Student: What surface does this minibinder cover on its target, the probable transcription termination protein NusA from Archaea?

The target sequence is MKVKLDADKIRKIALFEKVTGAAALDCVESQNGRKLTFVVKEGEVGKAIGKNGRKIRKFRQMLGKSVDIVEHSENPGDFIANVFSSINVKNVEVIDSGEGKIAKVDVDNSEKGKAVGRNGWNIKRARELLARHHGFADVSLT

The starting binder is DPGEERVVEVVLEDEEGKTHTFTVQVPKDEPPSPDNFTVYLTKEQHELFIKLRDKFNELLAAQ

A model of the two together, with the target as the first chain:
Amino acid sequence: MKVKLDADKIRKIALFEKVTGAAALDCVESQNGRKLTFVVKEGEVGKAIGKNGRKIRKFRQMLGKSVDIVEHSENPGDFIANVFSSINVKNVEVIDSGEGKIAKVDVDNSEKGKAVGRNGWNIKRARELLARHHGFADVSLT
Amino acid sequence: DPGEERVVEVVLEDEEGKTHTFTVQVPKDEPPSPDNFTVYLTKEQHELFIKLRDKFNELLAAQ
Repeated sequence: MKVKLDADKIRKIALFEKVTGAAALDCVESQNGRKLTFVVKEGEVGKAIGKNGRKIRKFRQMLGKSVDIVEHSENPGDFIANVFSSINVKNVEVIDSGEGKIAKVDVDNSEKGKAVGRNGWNIKRARELLARHHGFADVSLT
Repeated sequence: DPGEERVVEVVLEDEEGKTHTFTVQVPKDEPPSPDNFTVYLTKEQHELFIKLRDKFNELLAAQ
């Protein structure tokens, strides 16, 4: 399983660490370019946010973009829960086939809209992050 | 050939003197530089590379 980091991602990760003091392992950009998501080393999210949100607010201002933080986890289920932190994930089922792993994420019907996000931004982000960090071929809501 | 890329290996020494080899993709017609690379990281290399990123960039800039 390999992660690809280009020069631009490395520069953003370096700036993130310089401003917040927290280690980031990855940075992904939304399709419209308006949002960056940083995958932050487990246990360092509080450091990244800073007292009263001061550090993350400063970082957002410097970039002029929306910035989200997702805590890294070596446990796929915990990482999936971190990606969907705004909703209650009831269960995660991993289906492993010859074509790759698929995560089936069980959320209440009333929260499926939040899980998908406007124009699908959150489910698309989830697919990218889970592919990059845990090798999933797909993520679907059940 | 614009858009073509080649793969090279870059060797870095960590703070303890141990060497590590990273797989790096660069444009075919350009030397490696801090502005044009993509590094391919195994799970075992990922956090290590992030720690060594400044040294990696210095090595490329010295090309």

Tutor: It covers the target's first strand, the following helix and a patch around L25. Binder V39 and L41 pair backbones with target L5 and V3, while binder F37 and F49 rest against target I10. All structures and outcomes here are computed predictions, not measurements.

Student: The first design combines Y40E, H46I and I50R. Binder Y40 touches target K2 and K4, H46 hydrogen-bonds to target L25's backbone, and I50 meets target I10 and I13. Do these replacements strengthen the hold?

Tutor: Yes, predicted binding strengthens, making this the current lead. E40 keeps both lysine contacts, I46 touches target L5 and L25, and R50 forms a salt bridge with target E17. Charge pairing may help, but no replacement is isolated.

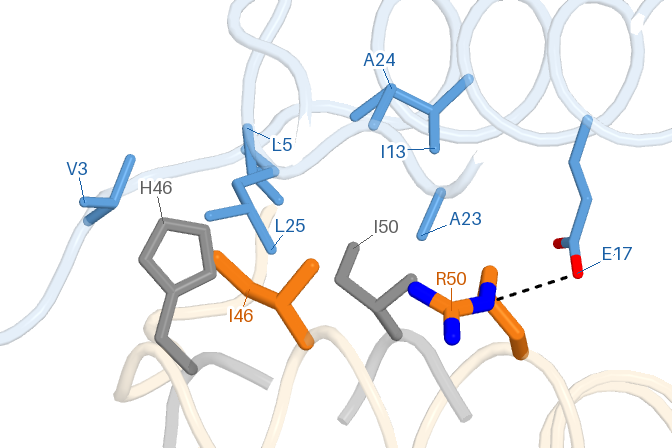
I50R and H46I near target L5, E17 and L25, with old side chains gray, new ones orange and target residues blue. Here and below, any dashes link polar atoms that lie close in one sampled model; some don't hold up in repeat predictions, and the text doesn't count them.

Student: R50 pairs with target E17, while R53 grazes target I10 and A14. Is R50E with R53I a gain, a loss or neutral?

Tutor: A predicted gain, and it becomes the current lead. E50 touches target I13 and E17 and hydrogen-bonds to A24's backbone. I53 settles against target I10 and A14. Either might offset the lost salt bridge.

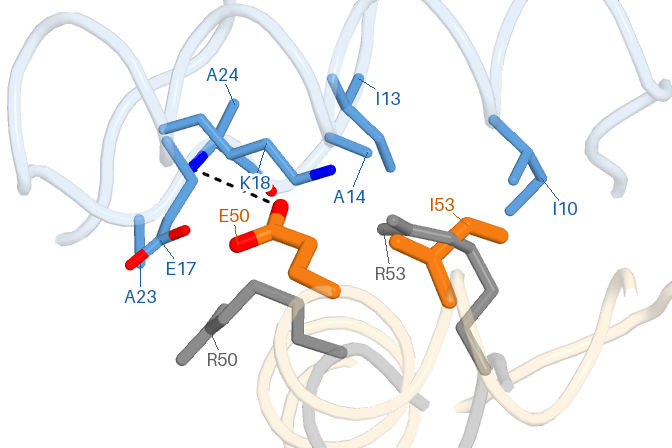
R50E and R53I near target I10, A14 and E17.

Student: Binder strand residue Q25 brushes target K4, and loop residue F37 lies against target A7 and I10. Do Q25E and F37L damage binding?

Tutor: They do, severely in the prediction, which finds no reliable pose. Losing the aromatic ring may matter, though Q25E could contribute.

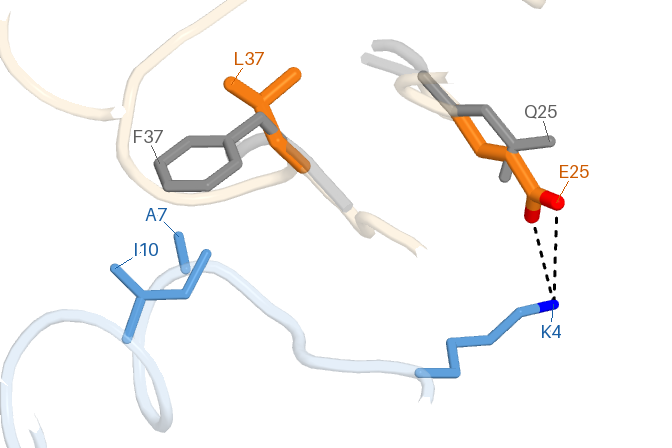
F37L and Q25E near target K4, A7 and I10.

Student: I46, in the binder's helix, touches target L5 and L25. Does I46H tighten the grip?

Tutor: No, modelled binding is far weaker, with no dependable placement. In this background, the nonpolar patch seems to prefer isoleucine.

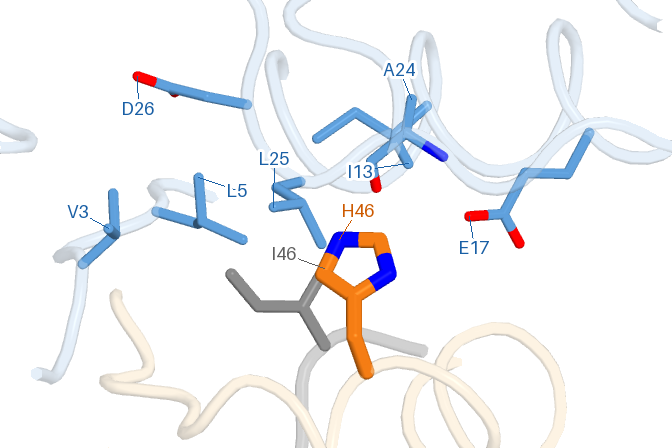
I46H near target L5 and L25.

Student: In that helix, K43 touches target L25 and H72, Q45 skims target K2, and I46 meets target L5 and L25. How would you label K43P, Q45E and I46W together?

Tutor: A predicted loss. W46 additionally reaches target I10, I13 and A24, but P43 only grazes target M1, and binder V39 and F49 lose target I10. The bulky ring may displace its neighbours.

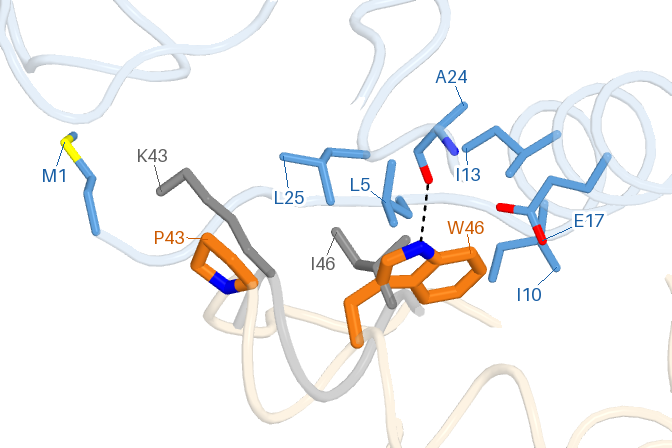
I46W and K43P near target M1, I10 and L25.

Student: Does K43E alone, at that contact with target L25 and H72, harm binding?

Tutor: It does; predicted binding suffers greatly, and the pose is uncertain. Nearby target E74 may repel the new negative charge.

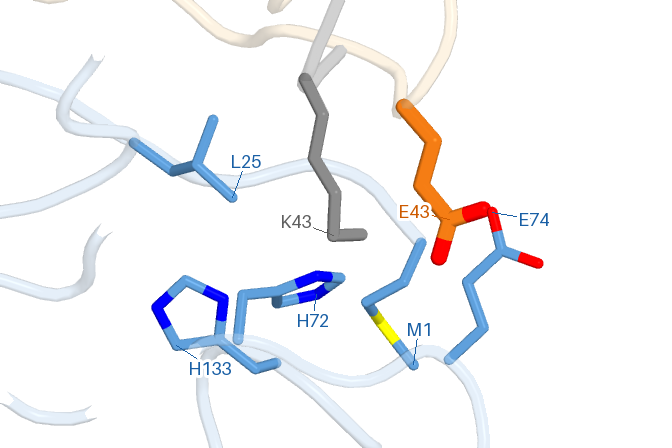
K43E near target L25, H72 and E74.

Student: F37 meets target A7 and I10, E40 meets target K2 and K4, and D54 pairs with target K18. Do F37I, E40Y and D54L strengthen binding?

Tutor: No, it is predicted to be much weaker, without a settled pose. The F37 ring and two acidic groups go together, so the cause is unresolved.

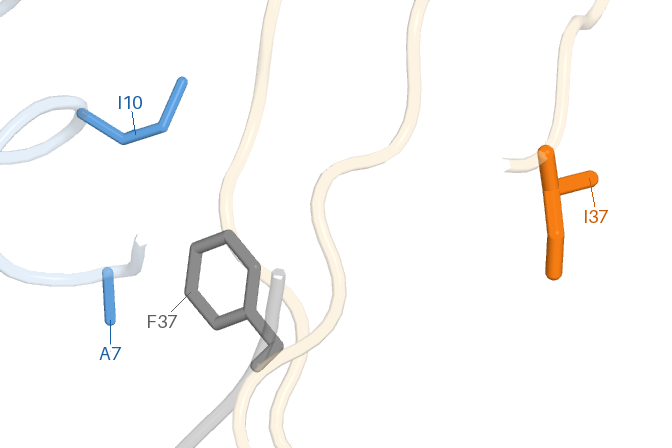
F37I laid onto the earlier pose, near target A7 and I10.

Student: L41 pairs its backbone with target V3. Is L41E a gain, a loss or neutral?

Tutor: A large computed loss, with no trustworthy arrangement. Glutamate could make the same backbone bond, so the likelier problem is its charge near nonpolar target L5.

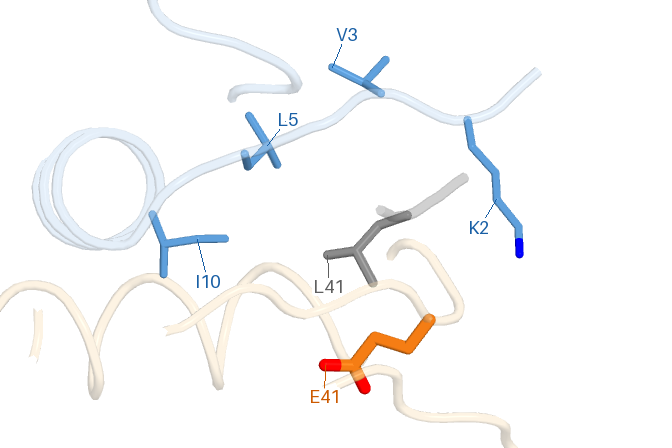
L41E laid onto the earlier pose, near target V3 and L5.

Student: Binder strand residue T38 touches target K4, and K43 touches target L25 and H72. Do T38W and K43Q hurt?

Tutor: They do; predicted binding suffers badly, and the placement is unreliable. Added bulk on the strand or the missing positive charge could be responsible.

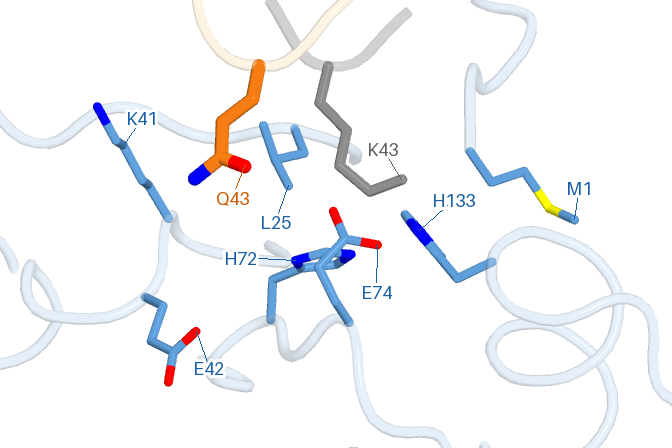
K43Q near target L25, H72 and E74.

Student: D35 and E47 form salt bridges with target R11 and K41, and F37 covers target A7 and I10. Do D35Q, F37I and E47P improve the hold?

Tutor: No, expected binding drops sharply, leaving no clear pose. Both acids and the ring disappear, and proline may distort the helix.

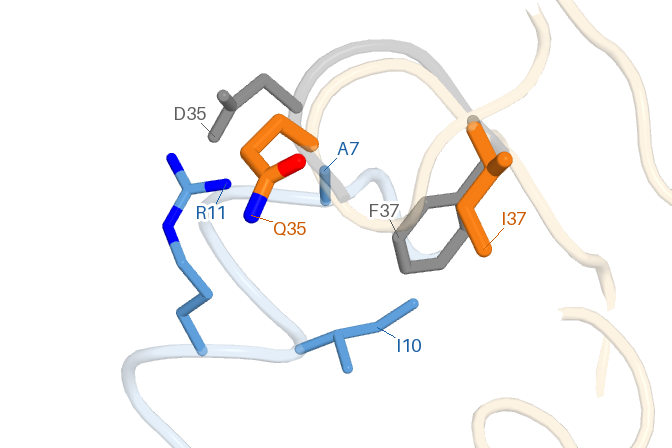
F37I and D35Q near target A7, I10 and R11.

Student: D35 pairs with target R11, E40 touches target K2 and K4, and E50 reaches target I13, E17 and A24. What label fits D35P, E40M and E50D?

Tutor: A large predicted loss. Without a credible pose, lost charges and a shorter reach at position 50 are only possible explanations.

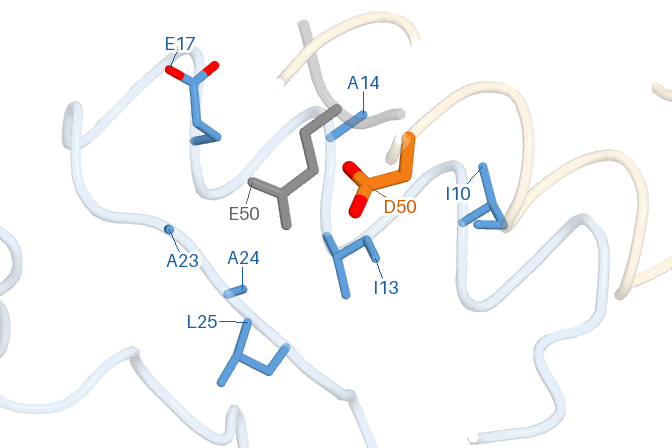
E50D laid onto the earlier pose, near target I13, E17 and A24.

Student: I53 rests on target I10 and A14. Does I53R damage binding?

Tutor: It doesn't; predicted binding improves, and this becomes the current lead. R53 has no steady partner, while binder T38 gains target D6 and binder V39 loses target I10. These contacts don't explain the improvement.

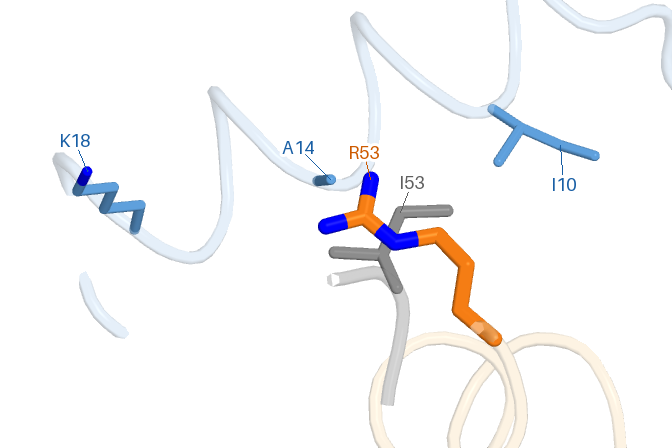
I53R near target I10, A14 and K18.

Student: I46 still touches target L5 and L25. With R53 present, does I46H strengthen binding?

Tutor: No, computed binding is far weaker. H46 hydrogen-bonds to the backbone of target A24 and L25 but loses L5, and binder E47 packs less. The new bonds apparently fail to compensate here.

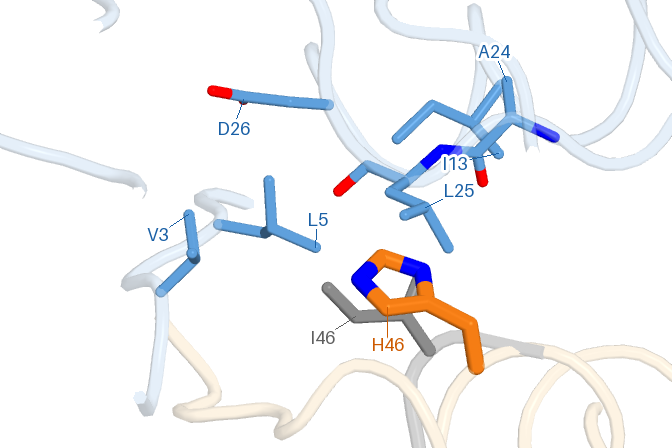
I46H near target L5, A24 and L25.

Student: On the binder's pairing strand, T38 lies against target K4 and D6. Is T38I a gain, a loss or neutral?

Tutor: A large predicted loss. I38 touches the same two residues, so the contacts don't account for it. Threonine's hydroxyl may suit these charged neighbours better than a wholly nonpolar side chain.

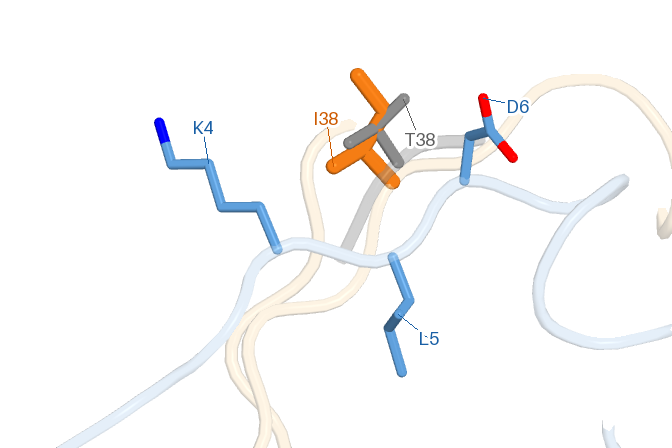
T38I near target K4, L5 and D6.

Student: Binder loop residue T42 touches target K2, I46 meets target L5 and L25, and E50 now just brushes target A14. Do T42D, I46H and E50R harm binding?

Tutor: They don't; predicted binding improves, and all three carry forward in the current lead. D42 stays against target K2, and H46 touches target L25. R50 hydrogen-bonds to target A24's backbone, R53 settles on target I10 and A14, and both arginines form salt bridges with target E17. Better charge matching may outweigh or remove histidine's earlier cost, though individual credit is unclear.

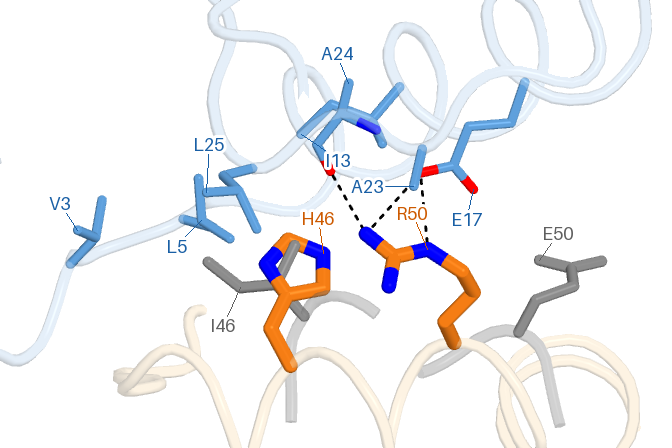
I46H and E50R near target E17, A24 and L25.

Student: F37 covers target A7 and I10 and shares a backbone hydrogen bond with A7. Does F37I on its own strengthen the hold?

Tutor: No, modelled binding gets much weaker. I37 keeps the backbone bond but no longer packs against either residue, and binder R53 also loses target I10. The broad aromatic ring probably covers a surface that isoleucine cannot reach.

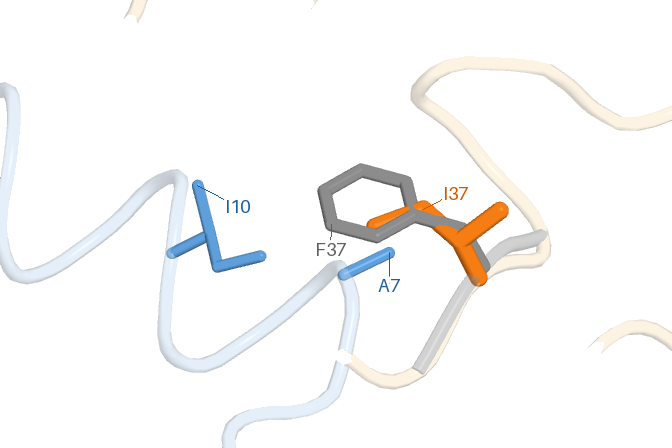
F37I near target A7 and I10.

Student: Binder loop residue N36 grazes target A7, T38 meets target K4 and D6, and K43 now forms a salt bridge with target E74. How do you label N36Y, T38R and K43H?

Tutor: A large computed loss, with the binder's position left uncertain. Histidine is mostly uncharged and would likely give up the salt bridge, while the two larger side chains could crowd the strand pairing.

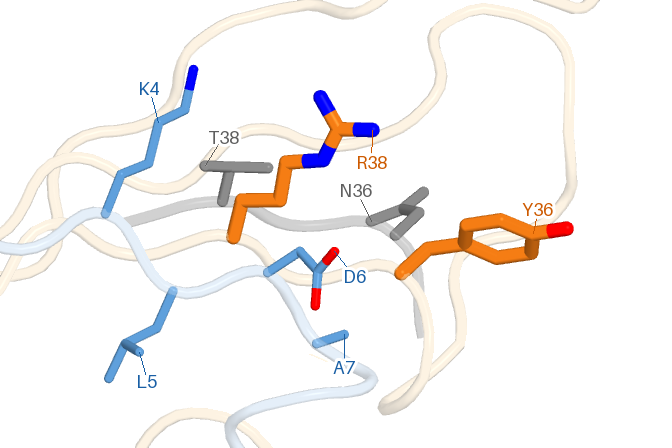
T38R and N36Y near target K4, D6 and A7.

Student: F37 rests on target A7 and I10, E40 on target K2 and K4, and helix residue F49 on target I10. Do F37A, E40Q and F49Y damage binding?

Tutor: They do; expected binding suffers heavily. A37 retains only its backbone bond, Q40 loses target K2, and Y49 hardly reaches target I10. Binder R53 also comes away from target I10 and A14. Uncovering this nonpolar patch is a plausible cause, though no single replacement can be blamed.

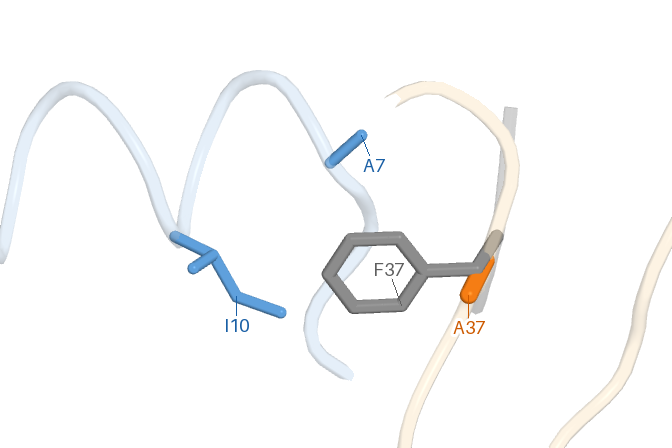
F37A near target A7 and I10.

Student: E40 touches target K2 and K4, D42 touches target K2, and F49 meets target I10. Do E40I, D42E and F49Y tighten the grip?

Tutor: No, predicted binding is far weaker. All three keep their partners, and E42 even adds a salt bridge with target K2, though binder R50 loses its hydrogen bond to target A24. The contacts explain little of so large a drop. Removing the acid beside two lysines, or adding a hydroxyl near target I10, might contribute.

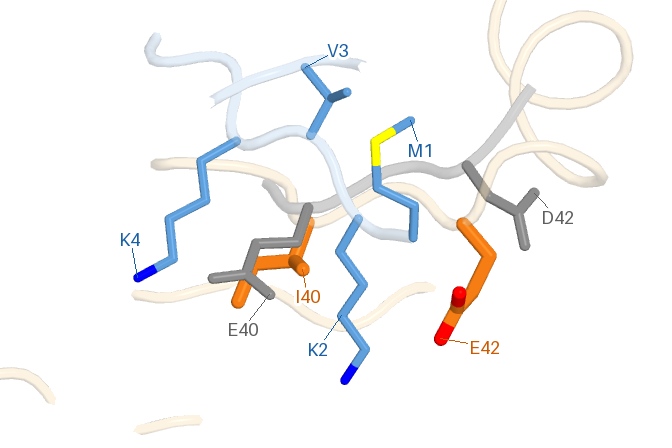
E40I and D42E near target K2 and K4.

Student: Which design ranks highest overall?

Tutor: The one that brings in T42D, I46H and E50R, with predicted binding far better than the start. Positions 46 and 53 are back to their starting residues, so its net replacements are Y40E, T42D and I50R.

Its sequence is DPGEERVVEVVLEDEEGKTHTFTVQVPKDEPPSPDNFTVELDKEQHELFRKLRDKFNELLAAQ

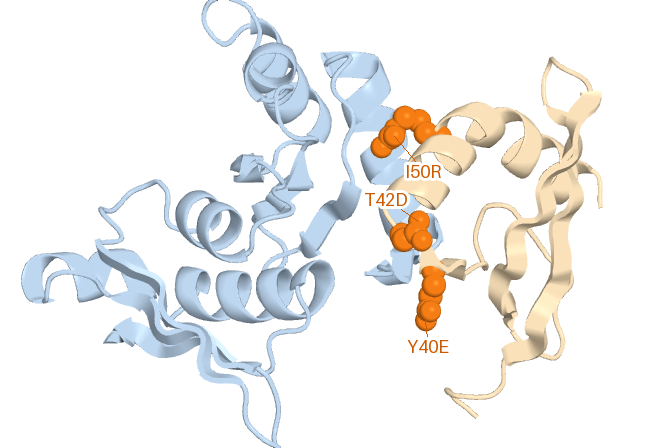
The whole final complex, with the target pale blue, the binder pale orange and the side chains that differ from the start as orange spheres.

Student: So what does this target want from a binder?

Tutor: The predictions favor a binder strand whose V39 and L41 pair backbones with target L5 and V3, with phenylalanines at 37 and 49 covering target I10. Single replacements support keeping the ring at 37, the small polar threonine at 38 and the nonpolar leucine at 41.

Around that core, they favor complementary charges: binder E40 and D42 beside target K2, binder D35 and E47 facing target R11 and K41, binder K43 near target E74, and arginines at 50 and 53 reaching target E17. Much of that evidence comes from combined replacements. Position 46 depends on its neighbours, with isoleucine preferred alongside E50 and histidine faring well alongside D42 and R50.

They disfavor smaller side chains at 37, larger ones at 38, an acid at 41 or 43, and every combination tried that introduces proline at the interface.